# Design review: a nanobody against a DUF427 domain-containing protein

Target, a DUF427 domain-containing protein: MVKVYLNDVLVAEGENPPVVEGNYYFPPSAIKKEYFTDSQTHTTCPWKGKASYYNLNVGETNVNDAAWYYPAPKDAAKNIEGHVAFYKNKVVIKE

Starting nanobody: QWQLVESGGGLVQAGGSLRLSCTASGFISRFKTIGWYRQTAGNEREWVALIIDGSIIFYADSVKGRFTISRDNAKNTVYLQMNSLKPEDTAVYYCTAYKPIRGPNIEIYWGQGTPVTVSS

The site lay mostly in target loops, taking in V20 and E21, the ring side chains of P46 and W47, and A76 and Y87, while strands supplied T43, Y53 and W68. Numbering is sequential along each chain and follows no antibody scheme. All structures and binding outcomes here were computed, and none was measured in an experiment.

Each step mutated the running best, initially the starting nanobody, and was compared with it.

## 1. Positions 53 and 102

The binder's first mutations were D to R at position 53 in CDR2 and R to N at position 102 in CDR3. D53 had rested against target V20 and hydrogen-bonded to the backbone of target E21, while R102 had lain against target Y87 and N89. In their presence, predicted binding appeared diminished. No reliable pose emerged, but arginine probably could not replace aspartate as a short hydrogen-bond acceptor.

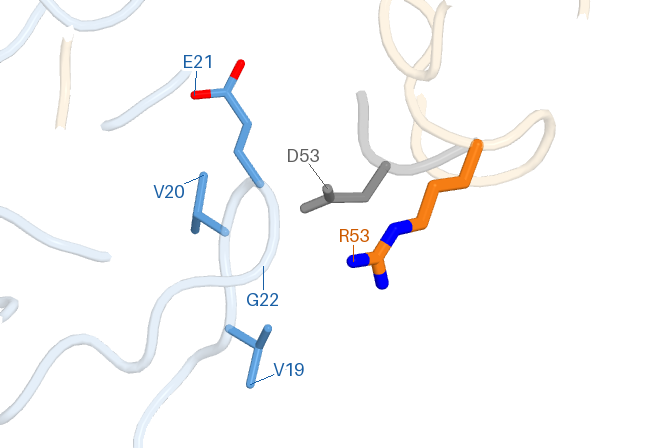
D to R at position 53 beside target V20 and E21, with the old side chain gray, the new one orange and target residues blue. The close-ups each come from a single predicted structure, whose polar contacts are dashed; the text goes by what most predictions agree on, which may be fewer bonds.

## 2. Positions 53 and 58

Two CDR2 mutations, D to F at position 53 and F to I at position 58, replaced the partners of target V20 and E21 and of target A76, respectively. Here the pair lowered predicted binding, and the new contacts were uncertain. A phenyl ring cannot make aspartate's hydrogen bond, which may have contributed.

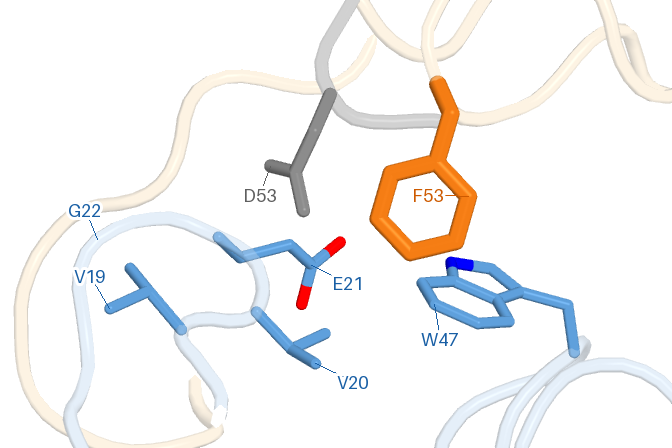
D to F at position 53, with target V20, E21 and W47.

## 3. Positions 53 and 103

This step combined D to K at position 53, facing target V20 and E21, with G to L at position 103, where CDR3 had grazed target N23, W68 and Y87. Modelled binding after these mutations deteriorated, leaving no dependable pose. Lysine's reversed charge or leucine's bulk in place of a flexible glycine could have been responsible.

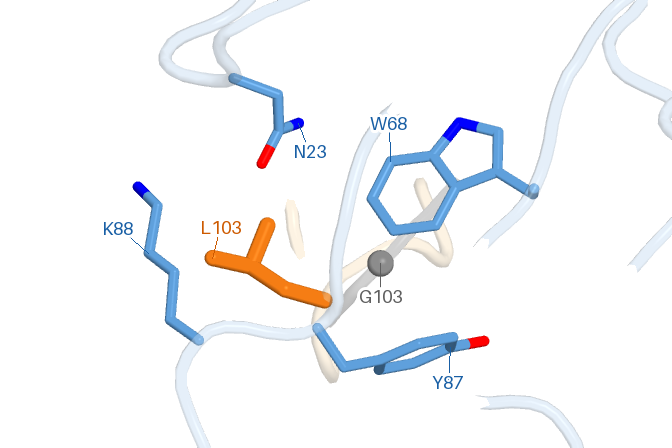
G to L at position 103, overlaid on the earlier pose near target N23, W68 and Y87.

## 4. Positions 53 and 58

CDR2 received D to S at position 53 and F to N at position 58, altering the side chains that had met target V20, E21 and A76. With these small polar residues present, predicted binding appeared weaker. The pose was unresolved, but serine may have fallen short of the target backbone, and asparagine offered A76 little nonpolar surface.

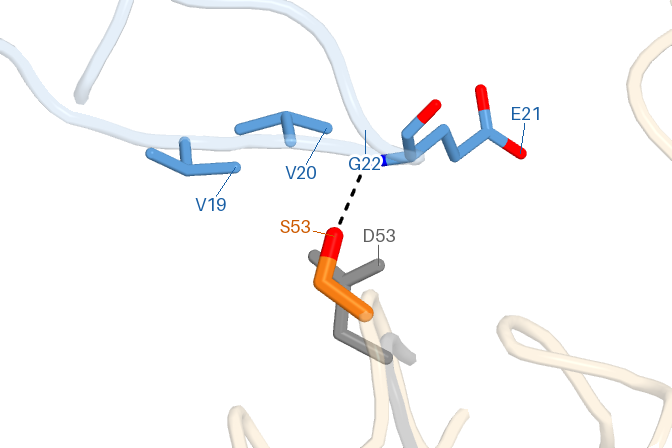
D to S at position 53, with target V19 through G22.

## 5. Positions 53 and 58

D to F at position 53, opposite target V20 and E21, was now paired with F to Y at position 58, opposite target A76. Here the mutations reduced computed binding, and the binder could not be placed reliably. Since position 58 stayed aromatic, losing the aspartate seemed the likelier cause, though it was not isolated.

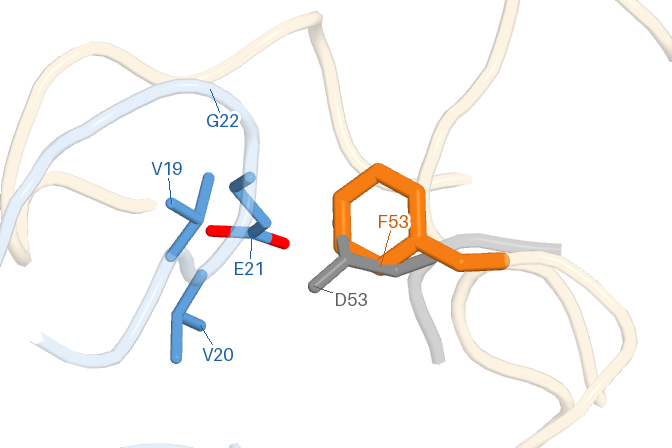
D to F at position 53, overlaid on the earlier pose near target V20 and E21.

## 6. Positions 53 and 102

The binder took D to M at position 53 and R to Y at position 102. The aspartate had engaged target V20 and E21, and the arginine target Y87 and N89. Predicted binding afterward worsened, with no trustworthy contacts to inspect. Methionine might suit valine, but presumably left the backbone hydrogen bond unreplaced.

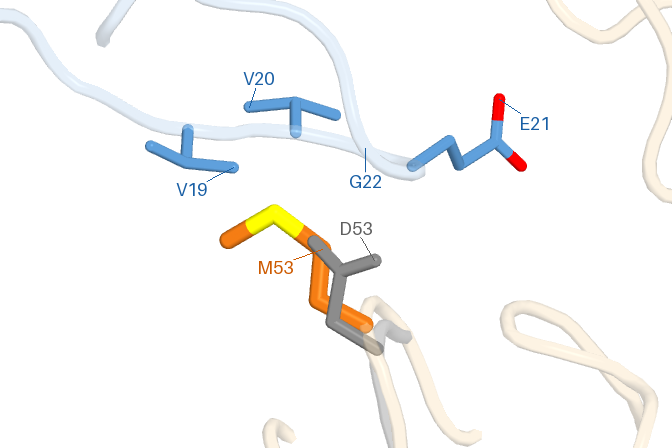
D to M at position 53, overlaid on the earlier pose near target V19 through G22.

## 7. Positions 98 and 102

CDR3 received Y to R at position 98 and R to S at position 102. Y98 had covered target P46 and W47, and R102 had reached target Y87 and N89. In their presence, modelled binding appeared reduced. The pose was uncertain, but a charge beside nonpolar rings and a shorter reach toward Y87 were both plausible costs.

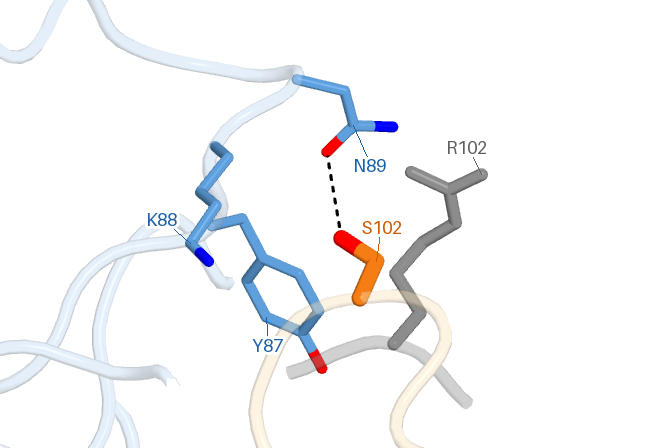
R to S at position 102, with target Y87, K88 and N89.

## 8. Positions 104 and 106

The next CDR3 mutations were P to Y at position 104 and I to L at position 106. P104 had nestled against target Y53, W68 and Y87, while I106 had brushed target E21, C45 and P46. Here the pair lowered predicted binding and gave no settled pose. Proline stacks well on aromatic rings and restrains the backbone, so replacing it may have cost both fit and loop shape.

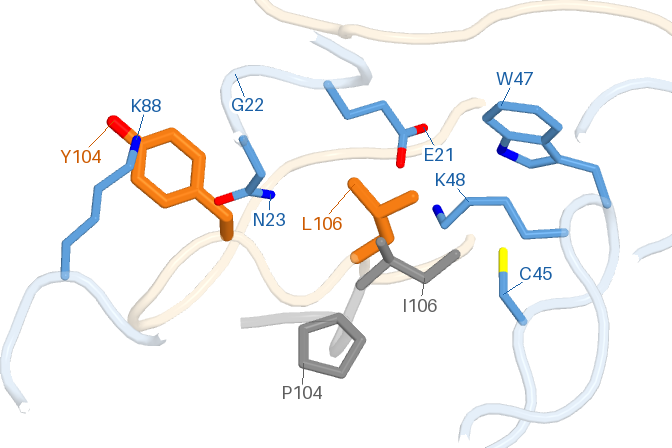
P to Y at position 104 and I to L at position 106, overlaid on the earlier pose near target E21, C45 and W47.

## 9. Positions 103 and 104

G to I at position 103 and P to W at position 104 enlarged neighboring binder residues. The glycine had skimmed target N23, W68 and Y87, and the proline had sat against target Y53, W68 and Y87. Computed binding after the change declined. No clear pose resulted, possibly because the loop could not accommodate so much bulk.

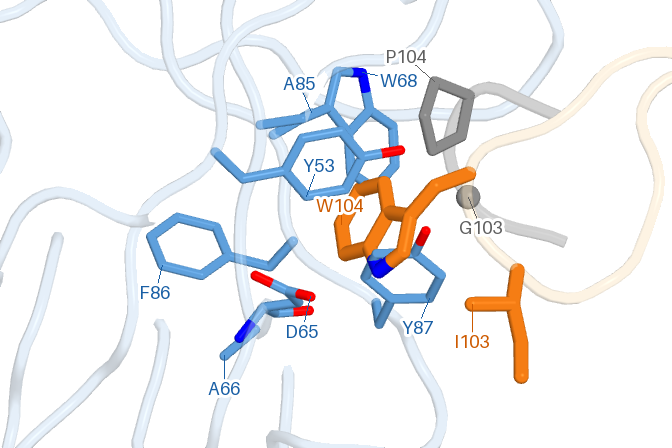
P to W at position 104 and G to I at position 103, overlaid on the earlier pose near target Y53, W68 and Y87.

## 10. Positions 33 and 104

T to W at position 33 in CDR1 accompanied P to L at position 104. T33 had hydrogen-bonded to target E21 and touched target W47, while P104 had met the aromatic cluster around target W68. With both mutations, predicted binding appeared diminished, and the contacts were undetermined. Tryptophan may have crowded the site, and leucine lacked proline's rigidity.

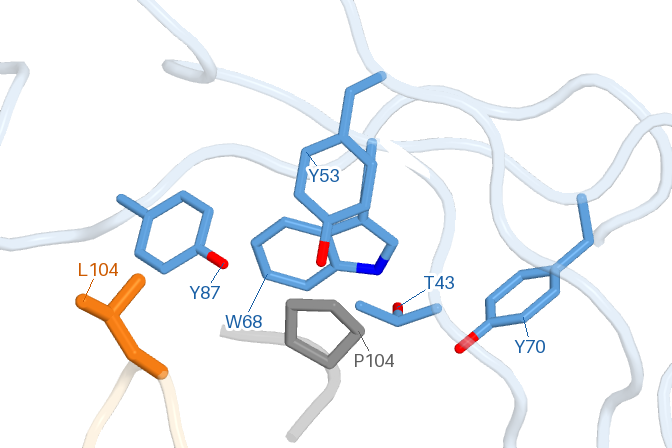
P to L at position 104, overlaid on the earlier pose near target Y53, W68 and Y87.

## 11. Positions 103 and 104

G to R at position 103 and P to E at position 104 put charges where CDR3 had faced target W68 and Y87. Here the mutations weakened modelled binding. Without a credible pose the cause remained open, although burying charges against those rings could have been costly.

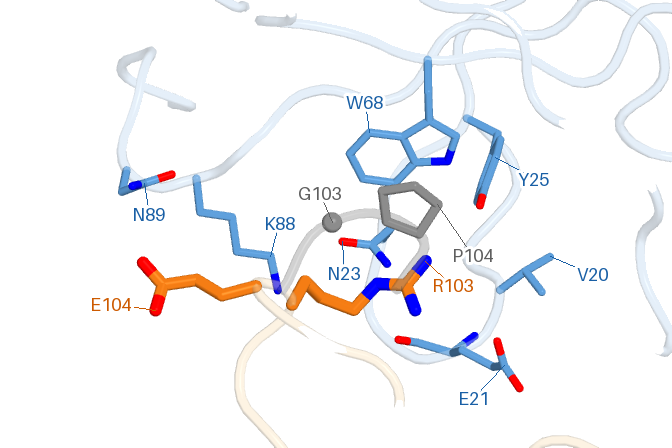
P to E at position 104 and G to R at position 103, overlaid on the earlier pose near target E21, N23 and W68.

## 12. Positions 105 and 108

CDR3 took N to D at position 105 and I to D at position 108. N105 had made only glancing contact with target T43, Y53 and Y87, whereas I108 had leaned on target P46. Predicted binding after these mutations improved, and this variant replaced the start as the running best.

Both aspartates touched the target lightly, D105 at T43 and Y53 and D108 at P46. Elsewhere, binder framework Y37 gained a hydrogen bond to the backbone of target P46, binder I106 settled against that proline, and binder R102 left target N89. The benefit may therefore have been indirect, through better seating around P46, and neither mutation could be credited alone.

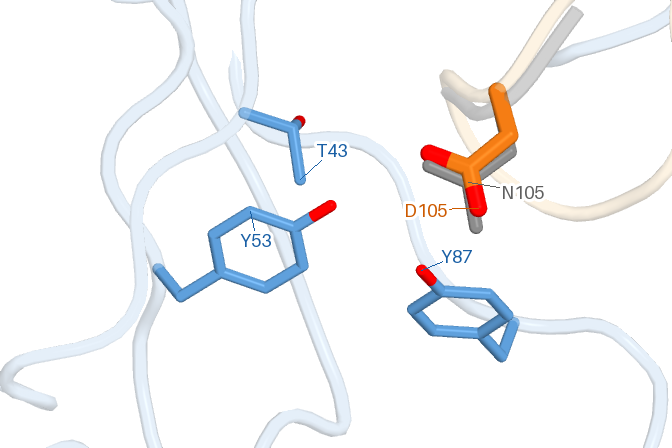
N to D at position 105, with target T43, Y53 and Y87.

## 13. Positions 98 and 104

The new running best received Y to F at position 98, over target P46 and W47, and P to M at position 104, against target Y53, W68 and Y87. In their presence, computed binding appeared weaker, with no reliable pose. Exchanging rigid proline for flexible methionine seemed more suspect than removing a hydroxyl, but the effects were not separated.

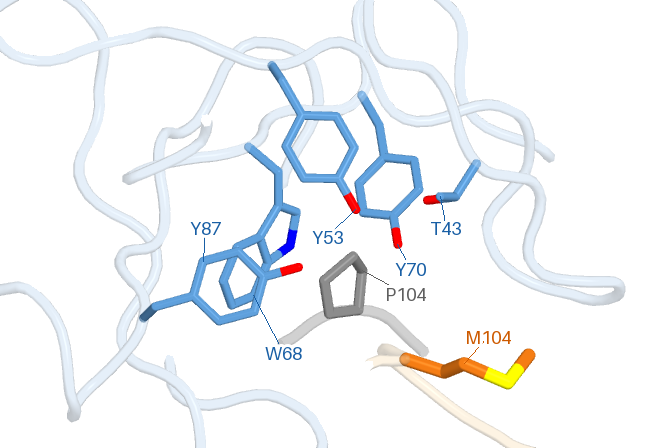
P to M at position 104, overlaid on the earlier pose near target Y53, W68 and Y87.

## 14. Positions 32 and 104

K to N at position 32 in CDR1 came with P to W at position 104. K32 had lain against target E21, and P104 against target Y53, W68 and Y87. Here the pair sharply lowered predicted binding. The pose was unresolved, but an oversized ring and the loss of a positive charge near E21 could both have mattered.

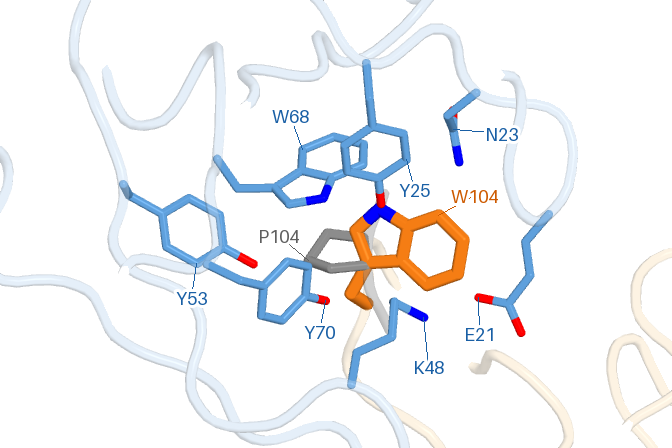
P to W at position 104, with target N23, Y53, W68 and Y70.

## 15. Positions 98 and 105

This step made Y to I at position 98 and D to L at position 105. Binder Y98 had covered target P46 and W47, while D105 had only grazed target T43 and Y53. Predicted binding afterward improved greatly, and both mutations joined the running best.

I98 pressed against target W47, and L105 against target T43. The binder's own framework W47 now met target P46 and W47 and hydrogen-bonded to the P46 backbone, a bond that binder Y37 gave up. Target E21 lost its contact with binder K32 and its hydrogen bond to binder T33. The smaller isoleucine may have let the target loop settle against the framework, while leucine may have suited threonine's methyl group. Their separate contributions were unknown.

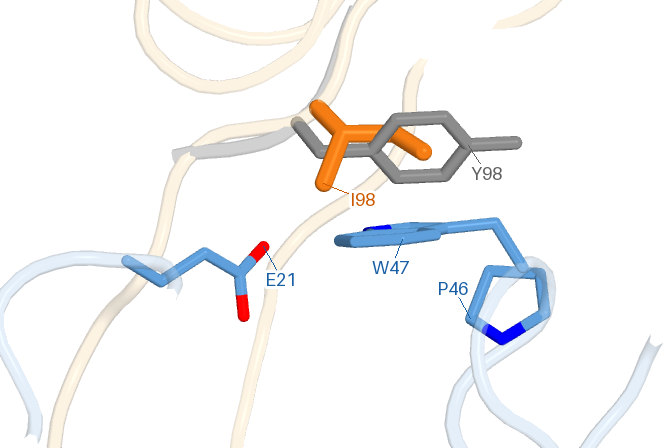
Y to I at position 98, with target E21, P46 and W47.

## 16. Positions 50 and 102

L to E at position 50 in CDR2 and R to E at position 102 replaced side chains that had rested on target W47 and Y87, respectively. With the glutamates present, modelled binding appeared greatly diminished. No dependable pose emerged, but carboxylates are costly to bury and probably suited these aromatic surfaces poorly.

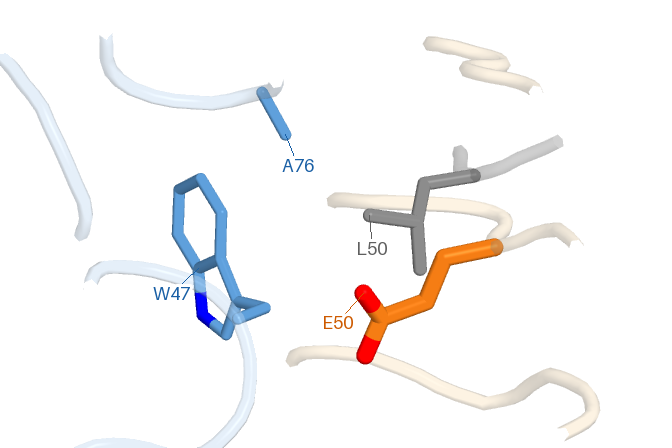
L to E at position 50, with target W47 and A76.

## 17. Positions 98 and 108

The binder took I to Q at position 98 and D to G at position 108. In the running best, I98 lay against target W47 and D108 against target P46. Here the mutations lowered predicted binding by a large margin.

Q98 met target P46 instead, and G108 made no lasting contact. Binder W47 lost its hold on target P46 and W47, although binder T33 gained hydrogen bonds to target E21 and W47, and binder Y37 to the target P46 backbone. These bonds apparently could not offset the lost nonpolar contact, and glycine may also have loosened CDR3.

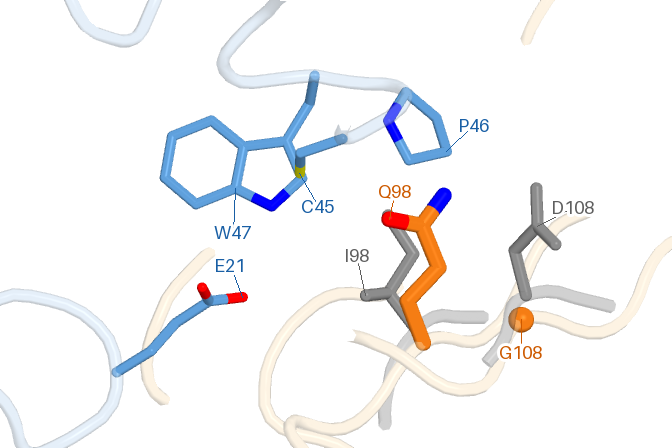
I to Q at position 98 and D to G at position 108, with target E21, C45, P46 and W47.

## 18. Positions 52 and 108

I to P at position 52 in CDR2 and D to T at position 108 changed partners of target W47 and P46, respectively. Computed binding after these mutations deteriorated severely.

P52 still lay against target W47, but T108 only brushed target P46. At target E21, binder K32 regained contact and binder T33 its hydrogen bond, binder P100 lost contact, and binder D53 bonded through its backbone instead of its side chain. These shifts did not clearly explain so large a loss, though proline may have strained CDR2.

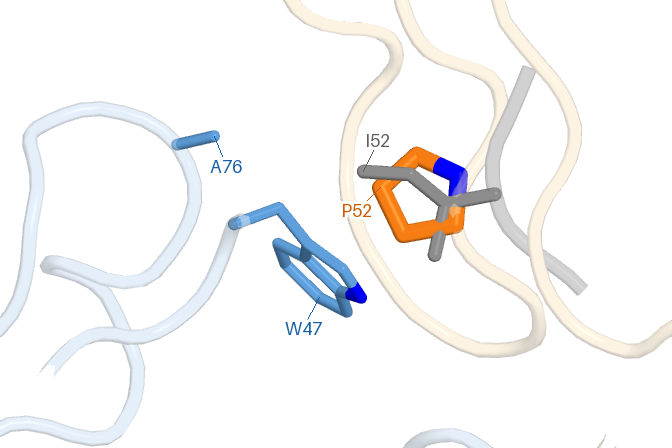
I to P at position 52, with target W47 and A76.

## 19. Positions 52 and 104

I to M at position 52 was combined with P to F at position 104. Binder I52 had touched target W47, and P104 target W68 and Y87. In their presence, predicted binding appeared much weaker, and no reliable pose was found. Both replacements were nonpolar, suggesting that shape and rigidity mattered at one or both positions.

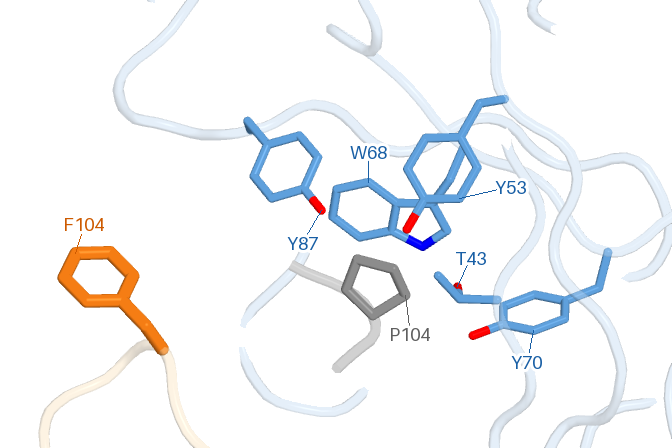
P to F at position 104, overlaid on the earlier pose near target Y53, W68 and Y87.

## The resulting design and what the target wants

The best design overall came from step 15. It carried Y to I at position 98, N to L at position 105 (by way of D) and I to D at position 108. Its predicted binding was far better than the start's, and its interface was modelled with moderate confidence.

Final sequence: QWQLVESGGGLVQAGGSLRLSCTASGFISRFKTIGWYRQTAGNEREWVALIIDGSIIFYADSVKGRFTISRDNAKNTVYLQMNSLKPEDTAVYYCTAIKPIRGPLIEDYWGQGTPVTVSS

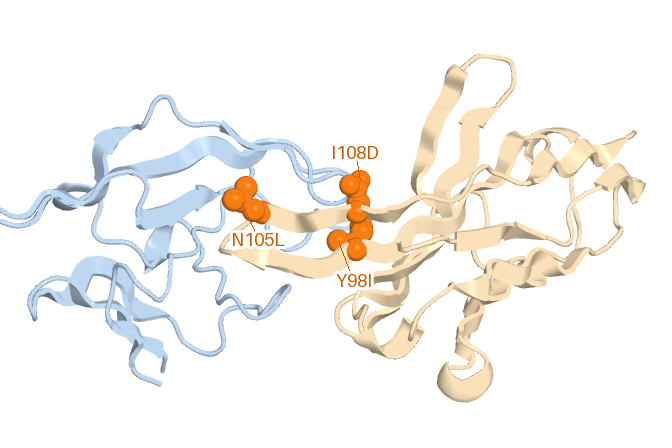
The whole final complex, with the target pale blue, the binder pale orange and the side chains that differ from the start as orange spheres.

The predictions favored a largely nonpolar cradle for target P46 and W47. Binder T33, L50, I52 and I98 surrounded the tryptophan, binder I106 and D108 met the proline, and the binder's framework W47 engaged both. They also favored a compact, rigid proline at binder position 104 against target W68 and Y87, preceded by a long arginine at 102 and glycine at 103, and followed by leucine against target T43. In CDR2, they favored aspartate at 53 for the backbone of target E21 and phenylalanine at 58 beside target D75 and A76.

The predictions disfavored replacing binder D53 or P104, adding bulk at 33 or 103, putting proline at 52, and placing charged or strongly polar side chains at 50 or 98. Extra hydrogen bonds did not compensate when the cradle was disturbed. Because every step changed two residues, these preferences remained inferences from paired mutations.